User: The target is tRNA threonylcarbamoyladenosine biosynthesis protein TsaE, from bacteria.

Target sequence: MVNDIILAQNNAALGNNLAVNINLSQPILLADETATLAAGVKLSQSVVANLVIFLHGDLGAGKTTFTRGLLQGLGFKGKVKSPTYTLVEPYPFNNLSVYHFDLYRFIDEEEWEAAGFREYFNASSICLIEWPEKAGYLLPEPDIHVHLIHDALQRKIQFSANTPRGEQCLAKQNM

Starting minibinder: LRELARRAQSLLERLAAEGWARKRAGLPPPSPAVRRFFWQLKRAIAALKEAIAEENGTLDEYLRKYIRRAR

Predicted starting complex, target first:
Amino acid sequence: MVNDIILAQNNAALGNNLAVNINLSQPILLADETATLAAGVKLSQSVVANLVIFLHGDLGAGKTTFTRGLLQGLGFKGKVKSPTYTLVEPYPFNNLSVYHFDLYRFIDEEEWEAAGFREYFNASSICLIEWPEKAGYLLPEPDIHVHLIHDALQRKIQFSANTPRGEQCLAKQNM
Amino acid sequence: LRELARRAQSLLERLAAEGWARKRAGLPPPSPAVRRFFWQLKRAIAALKEAIAEENGTLDEYLRKYIRRAR
Repeated sequence: MVNDIILAQNNAALGNNLAVNINLSQPILLADETATLAAGVKLSQSVVANLVIFLHGDLGAGKTTFTRGLLQGLGFKGKVKSPTYTLVEPYPFNNLSVYHFDLYRFIDEEEWEAAGFREYFNASSICLIEWPEKAGYLLPEPDIHVHLIHDALQRKIQFSANTPRGEQCLAKQNM
Repeated sequence: LRELARRAQSLLERLAAEGWARKRAGLPPPSPAVRRFFWQLKRAIAALKEAIAEENGTLDEYLRKYIRRAR
């Protein structure tokens, strides 16, 4: 049975007998870091502007590798590093911009407002957010949650859609 | 101390998720008291992690790891 919180919030389906919650993907085993990158490339093929994506996972789980894959799939050729000190790194493309946030060091609510981060969430952007719980209520509702796990035994990635836009993106890629 | 840090982090994660769920439901932002608690909790977690690193003799390694966060 899938995540109890998600089931409680989405218990409108006629799926009492279903083994799988339609709002939550099955975990995908990843053989290595290259597979994490490929998952990002795969999602890049269905993303559209006006998306918010939360990246969940502990240090070393592959959040930045996944982000690199997504940016590469959109055509970015440079180096991708997590913006731990600047909190956000912009990646402009022809018809949209991707903003990669890393909120691990985020500690000052006033910095959020002073930097104008609210304006990064708009109709022309895709926001990829590492450590979203660090900003909590300051963040908008995400369209997609990405859960990454890398422990001594395995790597896993699991997607959940939170909005119709997120559902469309994941469904196009069978994620 | 480690267990307390884990429990505090879990609470932060739940609190953040409640904020996101409120937005999805069209509810107003959390009250000022809840927002103050959120920031206090974040500071407490950071302090616990530093205290644990000091007790283990690993503070320098913790600060390096914190600065060189994984991708």

Reply: All structures and binding outcomes here are predicted rather than measured.

User: What does Trp20Arg do to the binder?

Reply: Predicted affinity falls sharply. In the starting design, Trp20 of helix 1 lies against the target's Phe54, His56, Pro132, Glu133, Gly136 and His145, and hydrogen-bonds to the Gly136 backbone. Arginine yields no reliable pose, which suggests this patch needs a broad ring rather than a flexible, charged chain.

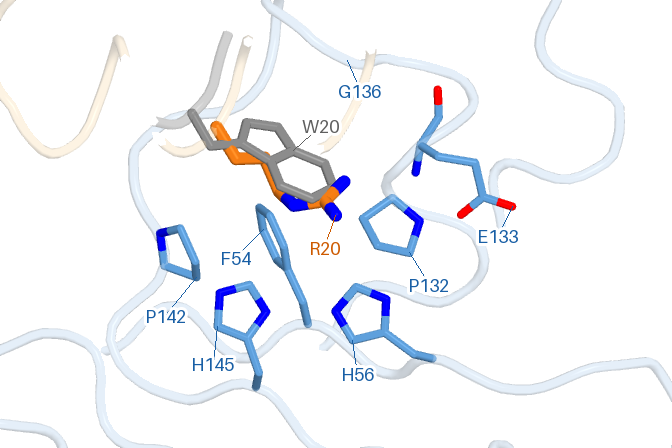
Trp20Arg overlaid on the earlier pose near target Phe54, His56 and Gly136, with the old side chain gray, the new one orange and target residues blue. Each close-up shows one of several predicted models, with close polar atoms joined by dashes; the discussion ignores those that don't recur across predictions.

User: How about Arg14Phe + Ala70Arg?

Reply: Predicted affinity rises, making this candidate the running best. Neither position 14 in helix 1 nor position 70 in the tail holds a steady target contact, before or after. Binder Leu12 gains contact with target Glu133, but neither change can be credited alone.

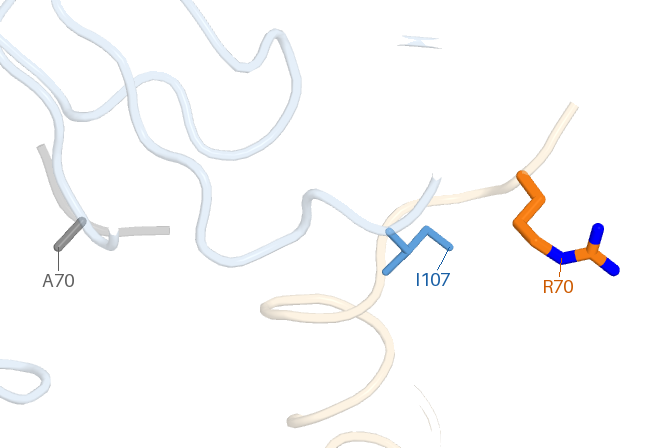
Ala70Arg with target Ile107, the old binder overlaid on the new pose.

User: And Glu13Pro?

Reply: There is a large fall in predicted affinity. Binder Glu13 touches the target's like-charged Glu133, yet with proline the binder cannot be placed confidently. Proline probably disrupts helix 1, outweighing any relief from repulsion.

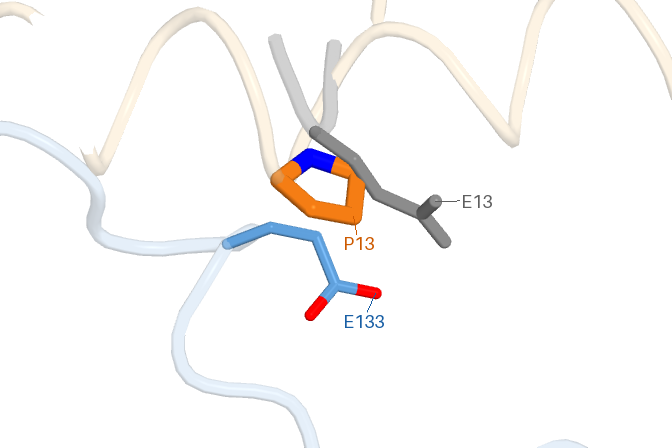
Glu13Pro overlaid on the earlier pose beside target Glu133.

User: What happens with Arg70Pro?

Reply: Predicted affinity rises greatly, and the change is kept. Arginine has no steady partner, whereas proline rests against target Tyr85. The binder's Lys42 and Arg43 also gain contact with target Ile107, and its Tyr62 with target Tyr104, though backbone hydrogen bonds to target Arg105 disappear. Proline's rigid ring plausibly suits a tail lying against an aromatic side chain.

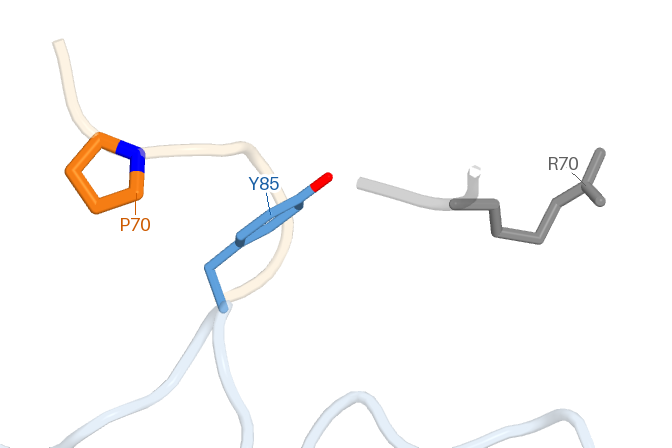
Arg70Pro beside target Tyr85, the old binder overlaid on the new pose.

User: How does Trp39Arg fare?

Reply: It raises predicted affinity and becomes the running best. Trp39 in helix 2 touches the target's Phe106 through Glu109 and Leu138, and hydrogen-bonds to its Tyr137. In a shifted pose, arginine keeps contact with target Ile107 and Asp108 and forms a salt bridge with the latter. Matching this acidic stretch's charge seems worth more than aromatic bulk.

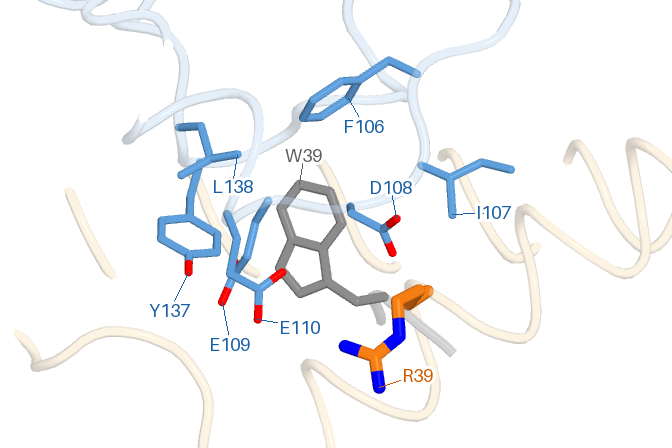
Trp39Arg with target Ile107, Asp108, Glu109 and Tyr137.

User: What about Arg68Lys?

Reply: Predicted affinity holds about level, so Arg68 stays. Either side chain in the binder's tail only grazes target Tyr85.

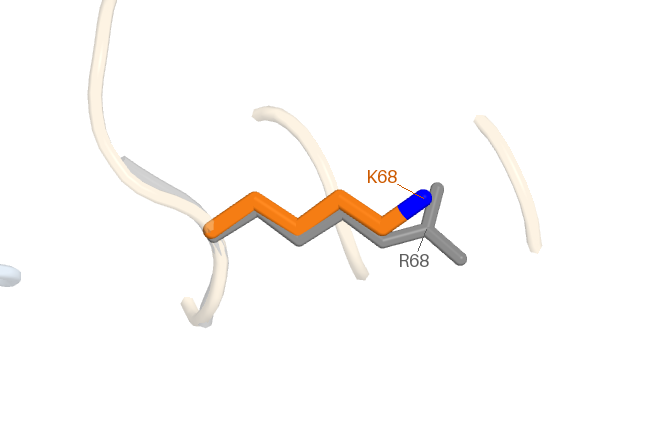
Arg68Lys, with no target residue near enough to draw.

User: What comes of Lys42Leu?

Reply: Predicted affinity falls. Lys42 in helix 2 touches target Ile107 and Lys134 and hydrogen-bonds to both backbones. Leucine still touches both, but its side chain cannot donate hydrogen bonds, and the pose shifts. Those lost bonds are the likely cost.

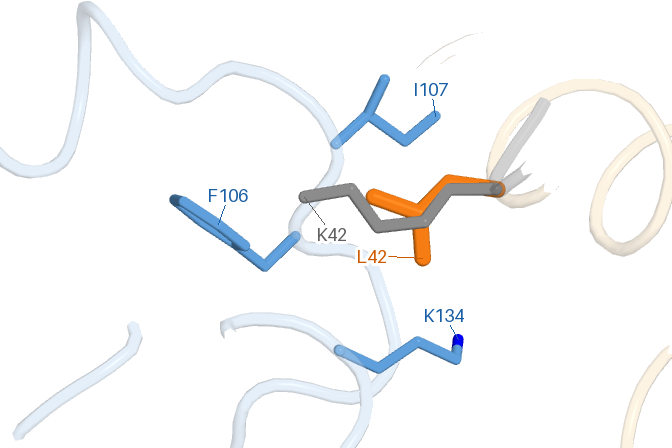
Lys42Leu among target Phe106, Ile107 and Lys134.

User: And Glu13Asn + Ala17Tyr?

Reply: Together they lower predicted affinity. In helix 1, Glu13 contacts target Glu133 and Ala17 contacts target Asn3. Asparagine only brushes the target's Asn16, Asn17 and Glu133, and tyrosine its Ala8, Asn17 and Leu18. Looser packing may be responsible, but the two effects cannot be separated.

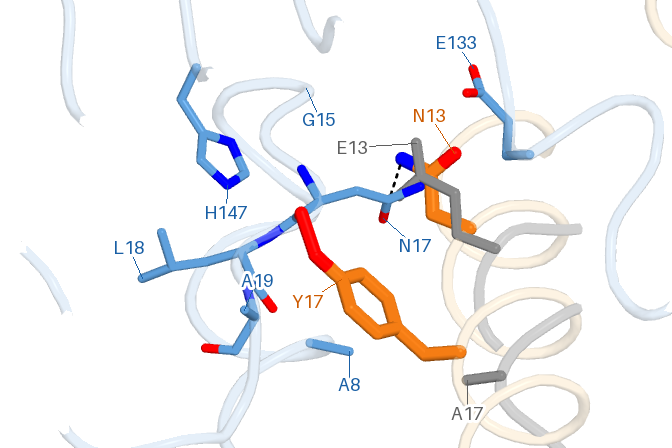
Glu13Asn + Ala17Tyr near target Ala8, Asn17, Leu18 and Glu133.

User: What does Arg39Pro + Lys49Phe do?

Reply: Predicted affinity falls for this candidate. In helix 2, Phe49 settles against target Tyr104, which lysine hardly reaches, but Pro39 loses the salt bridge to target Asp108 and the pose shifts. That loss or helix strain could explain it, though neither change is isolated.

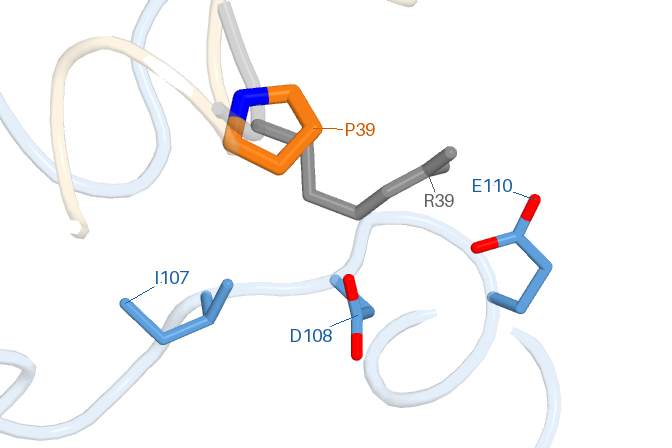
Arg39Pro near target Ile107, Asp108 and Glu110.

User: How about Phe14Arg?

Reply: Predicted affinity is essentially unchanged, and Phe14 stays. Neither residue steadily contacts the target. This hints that Ala70Arg accounts for the earlier paired gain, although the surrounding design now differs.

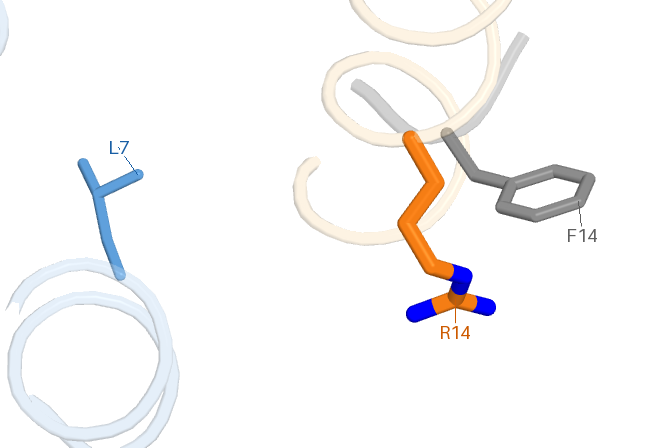
Phe14Arg with target Leu7.

User: And Lys65Arg?

Reply: It leaves predicted affinity about the same, so Lys65 remains. Both of these positive side chains only skim target Thr84 from helix 3.

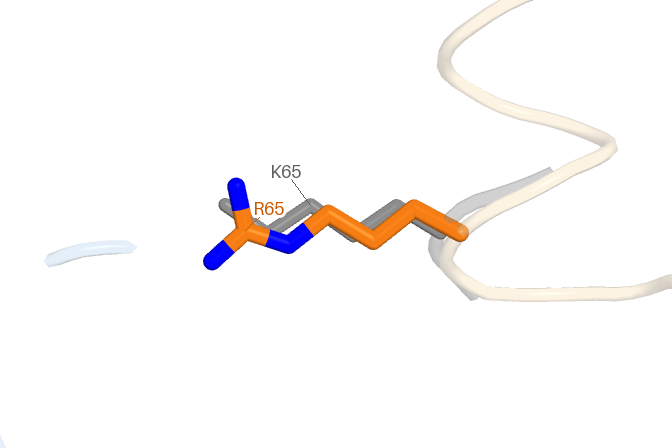
Lys65Arg, with no target residue close enough to show.

User: What happens with Lys42Gln?

Reply: Predicted affinity falls steeply. Lysine's bonds to the target backbone at Ile107 and Lys134 give way to a model with no dependable pose. Glutamine can donate hydrogen bonds but is shorter and neutral, so reach or charge probably matters too.

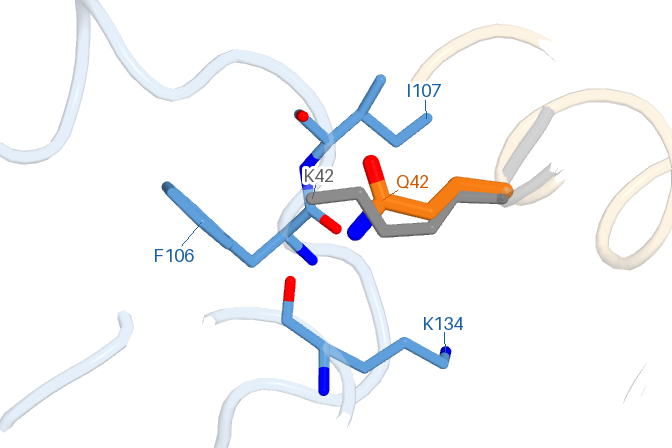
Lys42Gln overlaid on the earlier pose near target Phe106, Ile107 and Lys134.

User: And Lys42Ile?

Reply: The fall in predicted affinity is large. Isoleucine touches target Lys134 but loses contact with target Ile107 and both backbone bonds, and the pose shifts. Its branching near the backbone suits helices less well, perhaps explaining why it costs more than leucine.

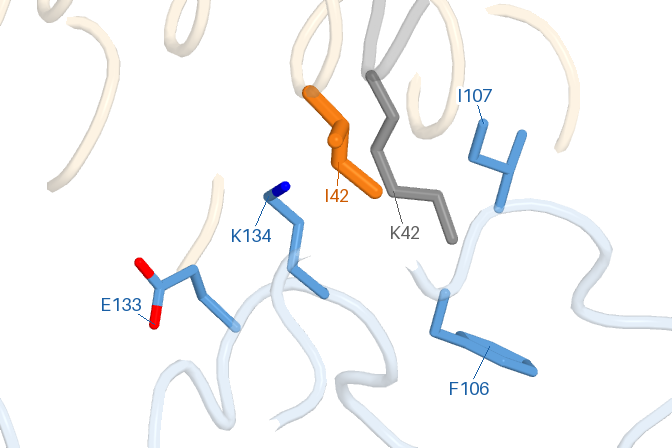
Lys42Ile with target Phe106, Ile107, Glu133 and Lys134.

User: How does Tyr62Ala fare?

Reply: Predicted affinity falls far below the running best. Tyr62 in helix 3 presses against target Tyr104 and hydrogen-bonds to it. Alanine touches target Leu59 instead, and binder Pro70 leaves target Tyr85. New contacts elsewhere apparently cannot replace the ring and its hydroxyl.

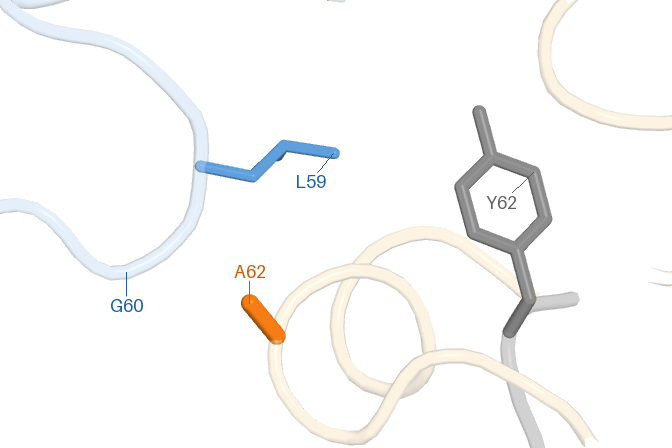
Tyr62Ala near target Leu59 and Gly60, the old binder overlaid on the new pose.

User: What about Leu12Gln?

Reply: It lowers predicted affinity. Leu12 in helix 1 leans on target Lys134, while glutamine hydrogen-bonds to that residue and touches target Glu133. Binder Trp20 loses contact with target Glu141, but that also happens harmlessly with Phe14Arg, so the contacts leave this fall unexplained.

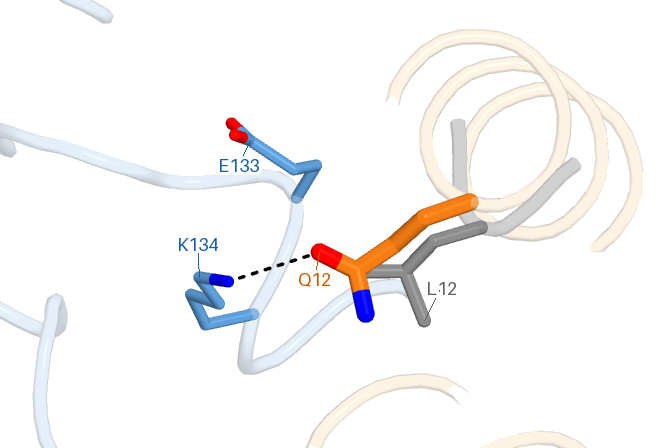
Leu12Gln beside target Glu133 and Lys134.

User: What does Tyr66Pro do?

Reply: Predicted affinity falls heavily. Tyr66 in helix 3 lies against target Leu59 and Tyr104, whereas proline scarcely reaches target Arg105. The pose shifts, and binder Tyr62 loses its hydrogen bond to target Tyr104. Both the missing ring and a distorted helix may contribute.

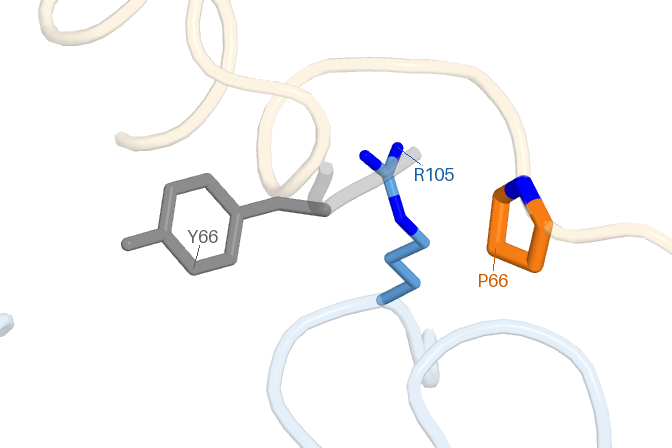
Tyr66Pro near target Arg105, the old binder overlaid on the new pose.

User: Which candidate is best overall?

Reply: The one carrying Arg14Phe + Trp39Arg + Ala70Pro relative to the start. Its predicted affinity is far higher, and its interface is modelled with confidence.

Its sequence: LRELARRAQSLLEFLAAEGWARKRAGLPPPSPAVRRFFRQLKRAIAALKEAIAEENGTLDEYLRKYIRRPR

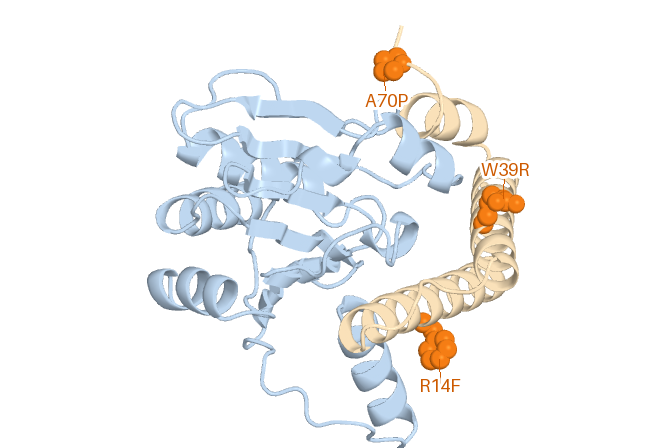
The whole complex, with the target pale blue, the binder pale orange and the side chains from Arg14Phe + Trp39Arg + Ala70Pro as orange spheres.

User: What does this target want from a binder?

Reply: In helix 1, the predictions favor a large aromatic, Trp20, against target Phe54 and the loop around Gly136, and nonpolar Leu12 against target Lys134. In helix 2 they favor long, positive side chains: Arg39 pairs with target Asp108, and Lys42 reaches the target backbone at Ile107 and Lys134. Farther along they favor rings, with binder Tyr62 and Tyr66 against target Tyr104, and binder Pro70 on target Tyr85.

The changes tried at binder positions 14, 65 and 68 matter little on their own. The predictions argue against proline within the helices, arginine at binder position 20, alanine at 62 and neutral replacements for Lys42.